Substitutions in a minibinder directed at AlkB

Target, the DNA oxidative demethylase AlkB from Pseudomonadota: MSTLSLFDPVPGNVLTLDTGLIALPGLALPYAASLAQAVQELVHSVPWRHMQVPSGHRMSAAQSSCGDLGWISDEHGYRYSPTDPQSGLAWPAMPAIFKELLTHIAQESGQGPFQPDTCLINYYDEQAHMSLHQDRNERDLQHPIVSVSLGREALFLWGGAKRSDPVRTLRLRDGDVLVWWGPSRLNFHGVRRLEGPAHPLWGTGRVNLTFRKAG

Starting binder, 93 residues: LIAKIEAILKEVSGMLEEYKEKHKNGDGVTAEALNAVRALHDAVEEILRKMKAGEEVTEADMDRLEGLFDEAAKFATDENEELLNKVHDLFFP

Here is the predicted structure of the unmutated complex.
Amino acid sequence: MSTLSLFDPVPGNVLTLDTGLIALPGLALPYAASLAQAVQELVHSVPWRHMQVPSGHRMSAAQSSCGDLGWISDEHGYRYSPTDPQSGLAWPAMPAIFKELLTHIAQESGQGPFQPDTCLINYYDEQAHMSLHQDRNERDLQHPIVSVSLGREALFLWGGAKRSDPVRTLRLRDGDVLVWWGPSRLNFHGVRRLEGPAHPLWGTGRVNLTFRKAG
Amino acid sequence: LIAKIEAILKEVSGMLEEYKEKHKNGDGVTAEALNAVRALHDAVEEILRKMKAGEEVTEADMDRLEGLFDEAAKFATDENEELLNKVHDLFFP
Repeated sequence: MSTLSLFDPVPGNVLTLDTGLIALPGLALPYAASLAQAVQELVHSVPWRHMQVPSGHRMSAAQSSCGDLGWISDEHGYRYSPTDPQSGLAWPAMPAIFKELLTHIAQESGQGPFQPDTCLINYYDEQAHMSLHQDRNERDLQHPIVSVSLGREALFLWGGAKRSDPVRTLRLRDGDVLVWWGPSRLNFHGVRRLEGPAHPLWGTGRVNLTFRKAG
Repeated sequence: LIAKIEAILKEVSGMLEEYKEKHKNGDGVTAEALNAVRALHDAVEEILRKMKAGEEVTEADMDRLEGLFDEAAKFATDENEELLNKVHDLFFP
């Protein structure tokens, strides 16, 4: 009965959820306070913003970024940039605590070492969601995606490589880590909504850290 | 933008006509699939009408479009997957 037990994960276990998708439930929990502080500091330099898609509609989740590159979205499409178009400045460096967490994830997952040059930071309030999409703006798709959840629980959507493939709902909790690569690298995924009780640090909100090698 | 949405609507109209014909002929398209694609087509058409008329495309309009897109996407085929990706990329991240 170990399948579909993400609701009651045992911290430190590696769960295989799909070919090329693993979860490390609660692995980031020891880092929670340090990660919150790091995100707060990053947001001073790169304030939360709701980027626009090409149709002009604003995304319901807010974004910030750090690293050599940051993901941007506007009327010209989706791409990575070495500078924040809002400030005209380079993105802040990836915090040391993020690199420390990635080293721990690599050790526990057997995946890595990771070479991210970007961390996209998404903030979800009670009204936010993210439609099913693929992470495909990166130059070399051989590199894995690492996703770290902080704060309130989310219903995470995990599909296949085609839009018509079945979609599973996974409950992601504070400190949960997902890593996907290879056969799952281009799988559709999204966030349906937040659920569950308010979080001691994040209240009714959720932060996601998504590490990628984009360039 | 309006030109991009017009081009997308033309392609979605083609998809709808294909689904109508296949449903009529009993060729793997259920009434549910046809209705989902029709609803997506009509929603994109309404968005375009609002833009051309200078009317505001509201957050509710976008939420409705997203739901209808998700329903239609359940019935995607290998042949129309790229079209659905184009529709999605235009309106959603």

The site comprises target loops around S55, S131 and R163, with neighboring strands. The binder meets it mainly through helices 3 and 4 and its C-terminal tail. All structures and outcomes here are computed predictions, not measurements. Each candidate is compared with the baseline, the best design so far, and substitutions always refer to the binder.

(1) Model output for A73S + L90D: greatly impaired binding. In the baseline, A73 rests against target R163, while L90 in helix 4 lies on target P54 and hydrogen-bonds to S55 through its backbone. The candidate has no reliable placement. A charge against the proline ring may be costly.

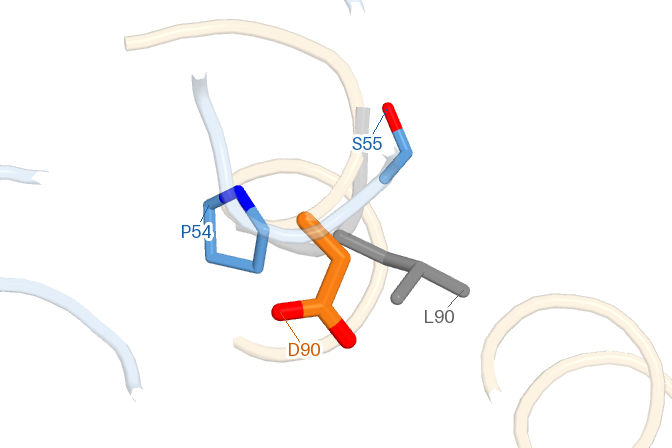
L90D near target P54 and S55, with the old side chain gray, the new one orange and target residues blue. Only one of the repeated predictions is pictured each time, with dashes for its possible hydrogen bonds; the text follows the consensus of the predictions, so the two can differ.

(2) Against the baseline, H88L + F92Y likely loses heavily on binding. Leucine still touches target R163 but cannot make histidine's hydrogen bonds to S131 and the L132 backbone, a plausible cause. Y92 adds contact with target S131, and binder E66 shifts from target H129 to S131 and R163.

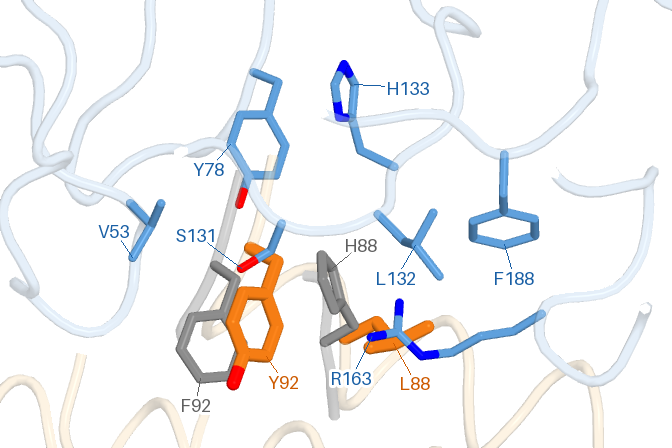
H88L + F92Y with target residues including Y78, S131, L132 and R163.

(3) The M62K + D89I variant is predicted to be a much weaker binder. It replaces the methionine that covers target H57 and the aspartate that pairs with target R136. No dependable complex emerges, so neither substitution can be singled out.

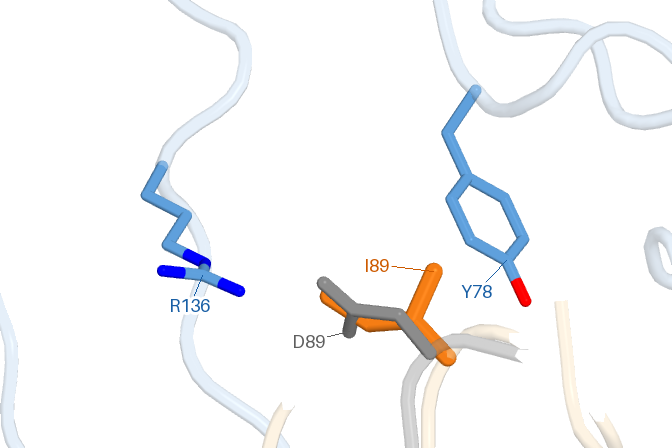
D89I, overlaid on the baseline pose, with target Y78 and R136.

(4) Model output for E66I + P93G: impaired binding. In helix 3, I66 touches target S131 but lacks glutamate's hydrogen bond to H129. At the C-terminus, glycine gives up proline's nonpolar contacts with target V53, M59 and M130, making only a backbone hydrogen bond to Y78.

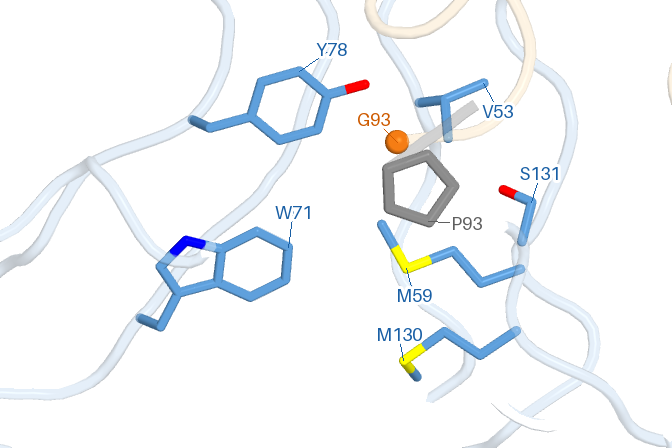
P93G with target V53, M59, Y78 and M130.

(5) Against the baseline, E66P + P93E likely loses by a wide margin. P66 has no lasting target contact and may distort its helix. E93 touches target M59 and bonds to S131 through its backbone, but its charge seems ill suited to these largely nonpolar surroundings.

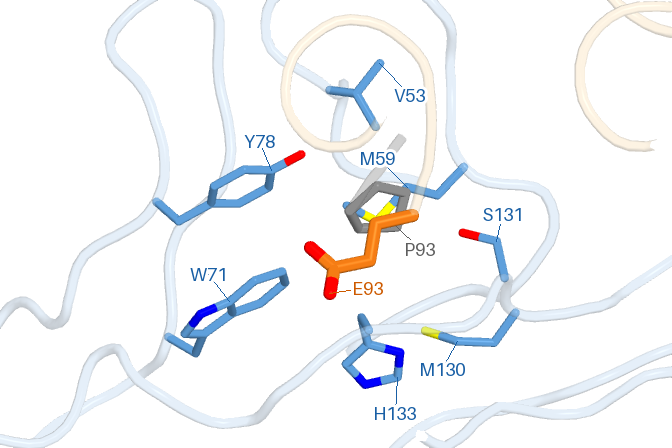
P93E with target residues including M59, M130 and S131.

(6) The A73S + P93F variant is predicted to be the stronger binder and becomes the baseline. S73 keeps alanine's contact with target R163. F93 leaves target V53, retains M59 and M130, and reaches W71, Y78 and H133. Filling this aromatic pocket probably explains the gain, although neither substitution is tested alone.

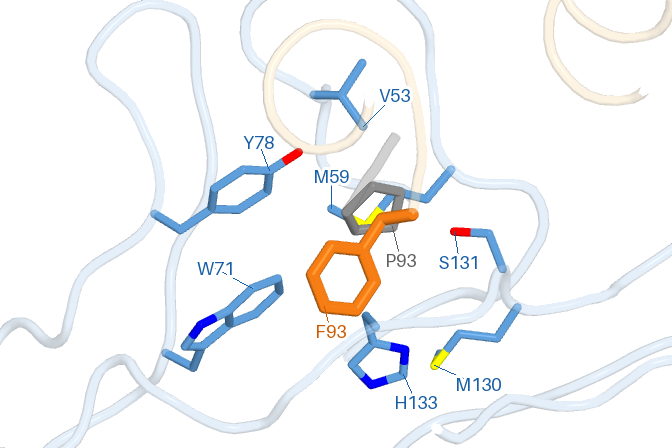
P93F among target M59, W71, Y78, M130 and H133.

(7) Model output for V57T + D78H: impaired binding. Both positions lie in binder loops. T57 loses valine's marginal contact with target H57, and H78 loses aspartate's salt bridge to target K162. The missing charge pair seems the likelier cause, despite new hydrogen bonds from binder E81 to target S164.

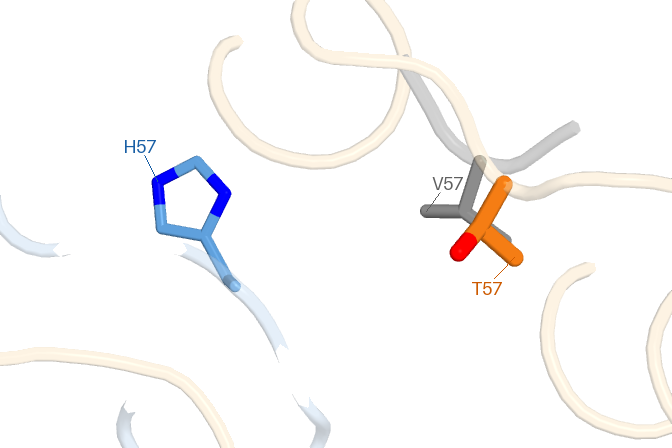
V57T beside target H57.

(8) Against the baseline, E81Q + F93R likely loses badly. E81 in helix 4 lies against target K162 and R163 and bonds to the R163 backbone, whereas neutral Q81 only grazes that loop. R93 occupies the pocket and pairs with target D135, but loses M130 and brings positive charge near R212.

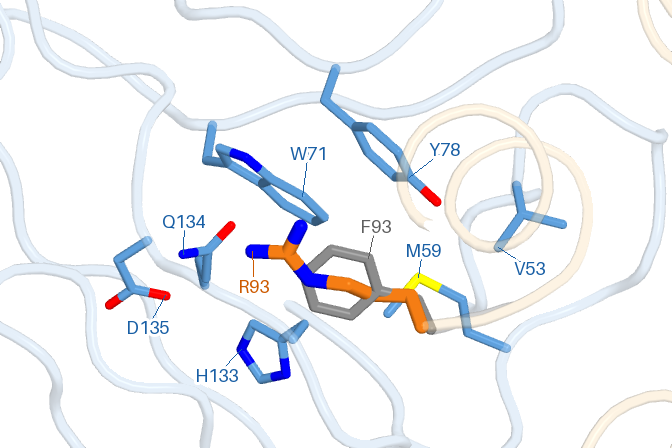
F93R with target residues including W71, Y78, H133 and D135.

(9) The V57Q + E66N variant is expected to bind far more weakly. Neither new side chain holds a target contact, and asparagine may be too short to reach target H129. Binder H88 also trades its hydrogen bonds to target S131 and L132 for one to R163.

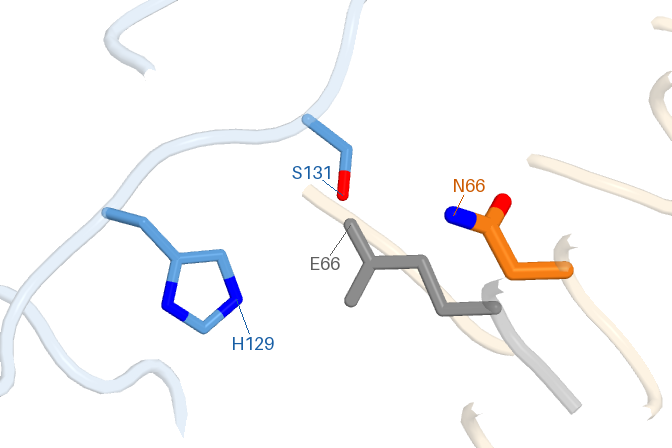
E66N near target H129 and S131.

(10) Model output for F69L + E81S: severely impaired binding. F69 and E81 flank target R163 from helices 3 and 4, and both smaller replacements lose touch with the target. Binder S73 also leaves that arginine, suggesting that the surface around it depends on side chains with enough reach.

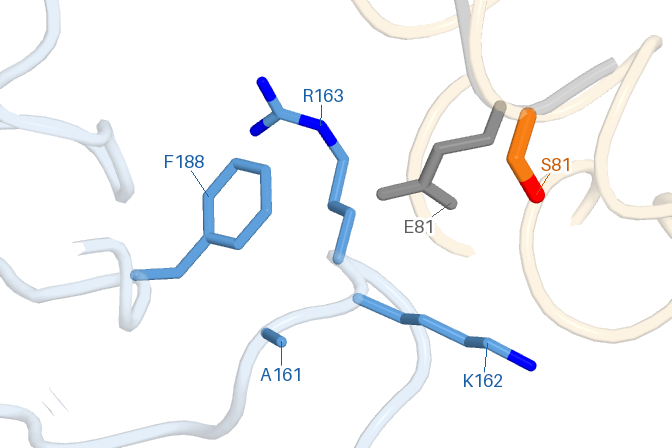
E81S near target A161, K162, R163 and F188.

(11) Against the baseline, F69W + N85E likely loses heavily. W69 stays on target R163, and E85 replaces asparagine's hydrogen bond to it with a salt bridge while touching F188. However, binder S73 loses target R163 and binder D78 loses target K162. The larger residues may crowd this region.

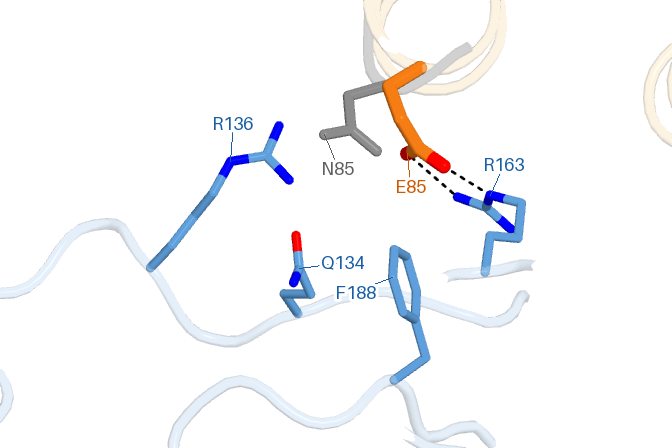
N85E with target Q134, R136, R163 and F188.

(12) The E81V + F93I variant is predicted to be much the weaker binder. V81 only brushes target R163 and loses glutamate's hydrogen bond. I93 keeps most pocket contacts but misses target M130, and may fit less well than a flat ring.

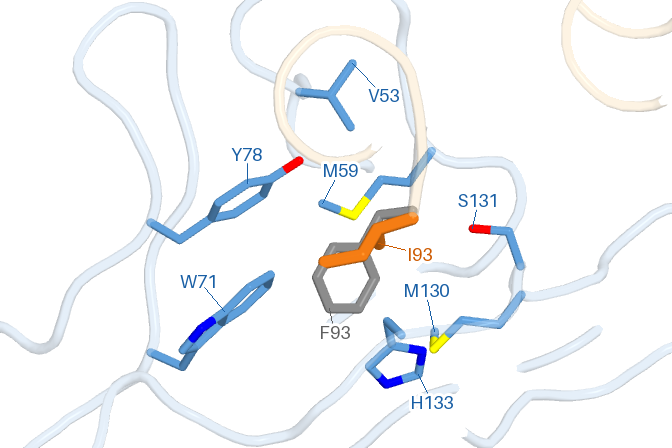
F93I among target M59, W71, Y78, M130 and H133.

(13) Model output for M51Q + V57S: essentially unaltered binding, so the baseline stays. Position 51 in helix 2 has no persistent target contact with either residue, and S57 skims target H57 as valine does. Both appear peripheral.

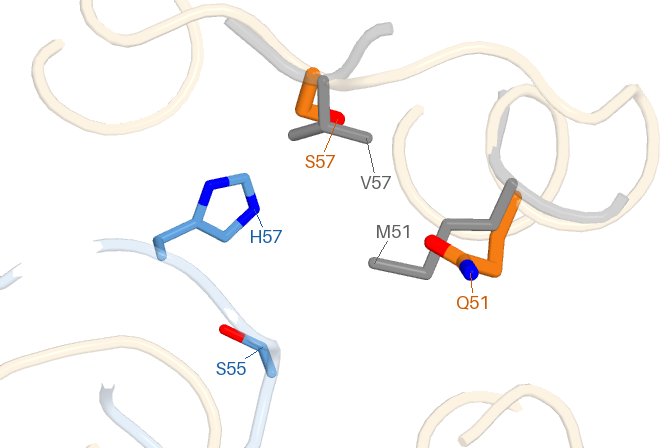
M51Q + V57S with target S55 and H57.

(14) Against the baseline, A76M + E82L likely loses by a large margin. M76 gives up alanine's faint loop contact with target R163 and S164, and position 82 stays clear of the target. These local changes do not explain the result, although binder E66 and F69 also lose target H129 and R163, respectively.

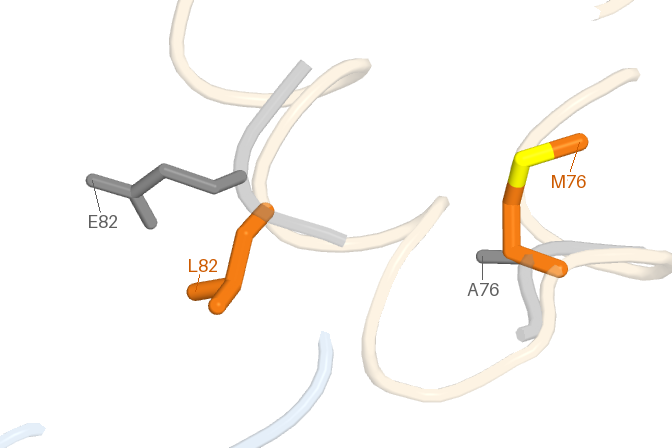
A76M + E82L, with the baseline binder overlaid on the new pose and no target residue near enough to draw.

(15) The L1F + D89I variant is modelled as the weaker binder. At the N-terminus, F1 extends leucine's contact with target S55 to P54, G56 and E75. I89 keeps its contacts with target Y78 but cannot pair with R136, which may outweigh the added surface.

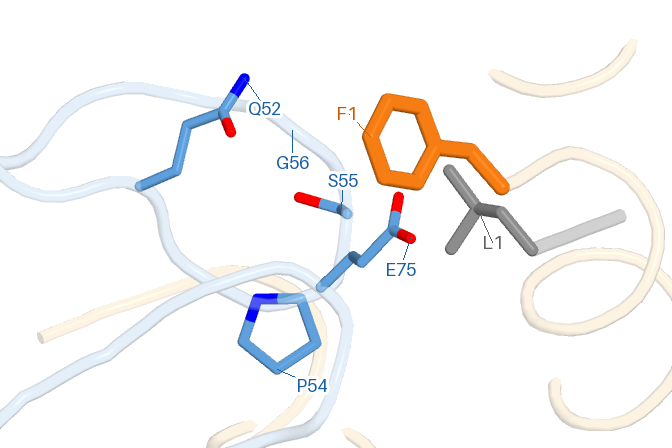
L1F with target residues including P54, S55, G56 and E75.

(16) Model output for F69H + D70E: improved binding, making this the new baseline. H69 keeps a ring against target R163. D70 has no stable target contact, whereas the longer E70 forms a salt bridge with target R192, a plausible though not isolated source of the gain. Binder F92 exchanges its backbone hydrogen bond to target Y78 for contact with S131.

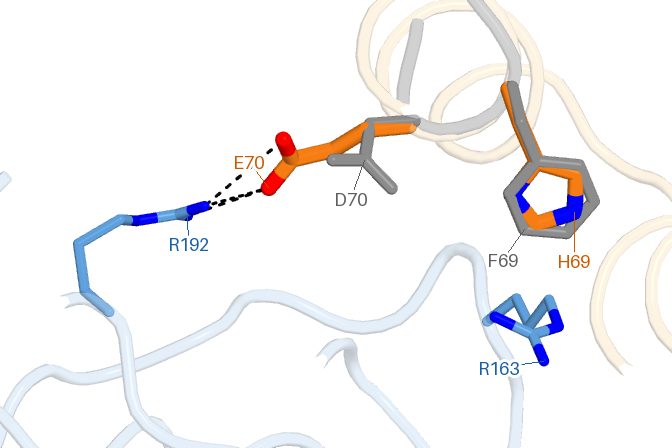
F69H + D70E with target R163 and R192.

(17) Against the baseline, E66A + F91H likely loses heavily. Alanine cannot hydrogen-bond to target H129, and histidine replaces a helix 4 phenylalanine that lightly touches target V53, S55 and H57. The candidate cannot be placed with confidence, leaving the cause unresolved.

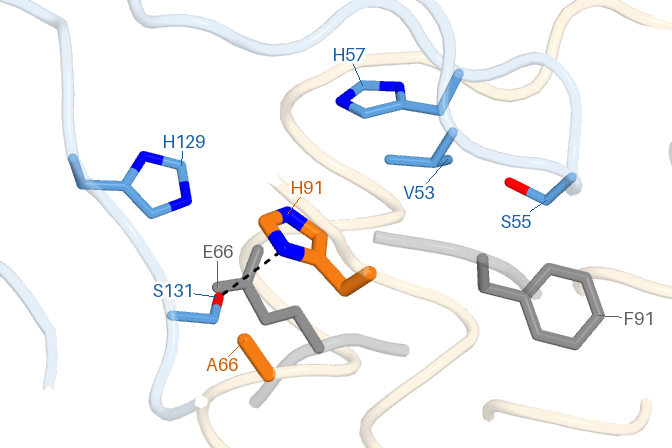
E66A + F91H with target V53, S55, H57, H129 and S131.

The best design is candidate 16, carrying F69H + D70E + A73S + P93F. It is predicted to bind far better than the starting binder, with a confidently modelled interface.

Final binder: LIAKIEAILKEVSGMLEEYKEKHKNGDGVTAEALNAVRALHDAVEEILRKMKAGEEVTEADMDRLEGLHEEASKFATDENEELLNKVHDLFFF

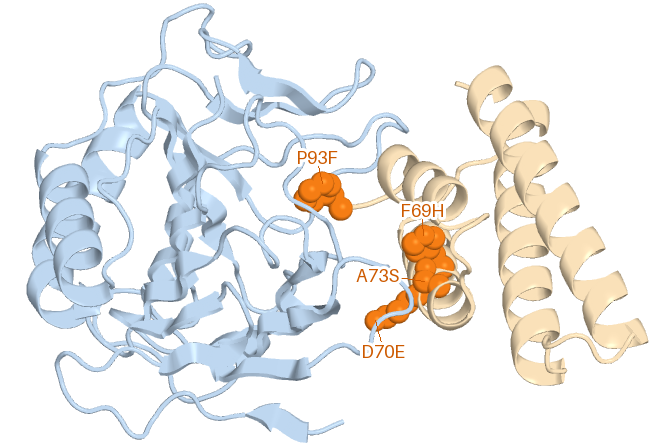
The final complex, with the target pale blue, the binder pale orange and side chains differing from the start as orange spheres.

The predictions favor an aromatic residue at binder position 93, with phenylalanine filling the pocket of target M59, W71, Y78, M130 and H133. They favor acidic side chains at binder E70, D78 and E81, facing target R192, K162 and the K162–R163 loop, respectively. Target R163 is best surrounded by a modest ring at binder position 69, a small residue at 73 and asparagine at 85.

Binder E66 and H88 supply hydrogen bonds to target H129, S131 and L132. Nonpolar binder L90 and M62 cover target P54 and H57, and binder D89 lies against target Y78.

The predictions discourage replacing E66, E81, H88 or D89, placing charge at 90 or 93, and enlarging 69 and 85 together. Added contacts, even salt bridges, do not ensure a gain when existing ones are lost. Because every candidate carries a pair of substitutions, preferences at individual positions remain inferences.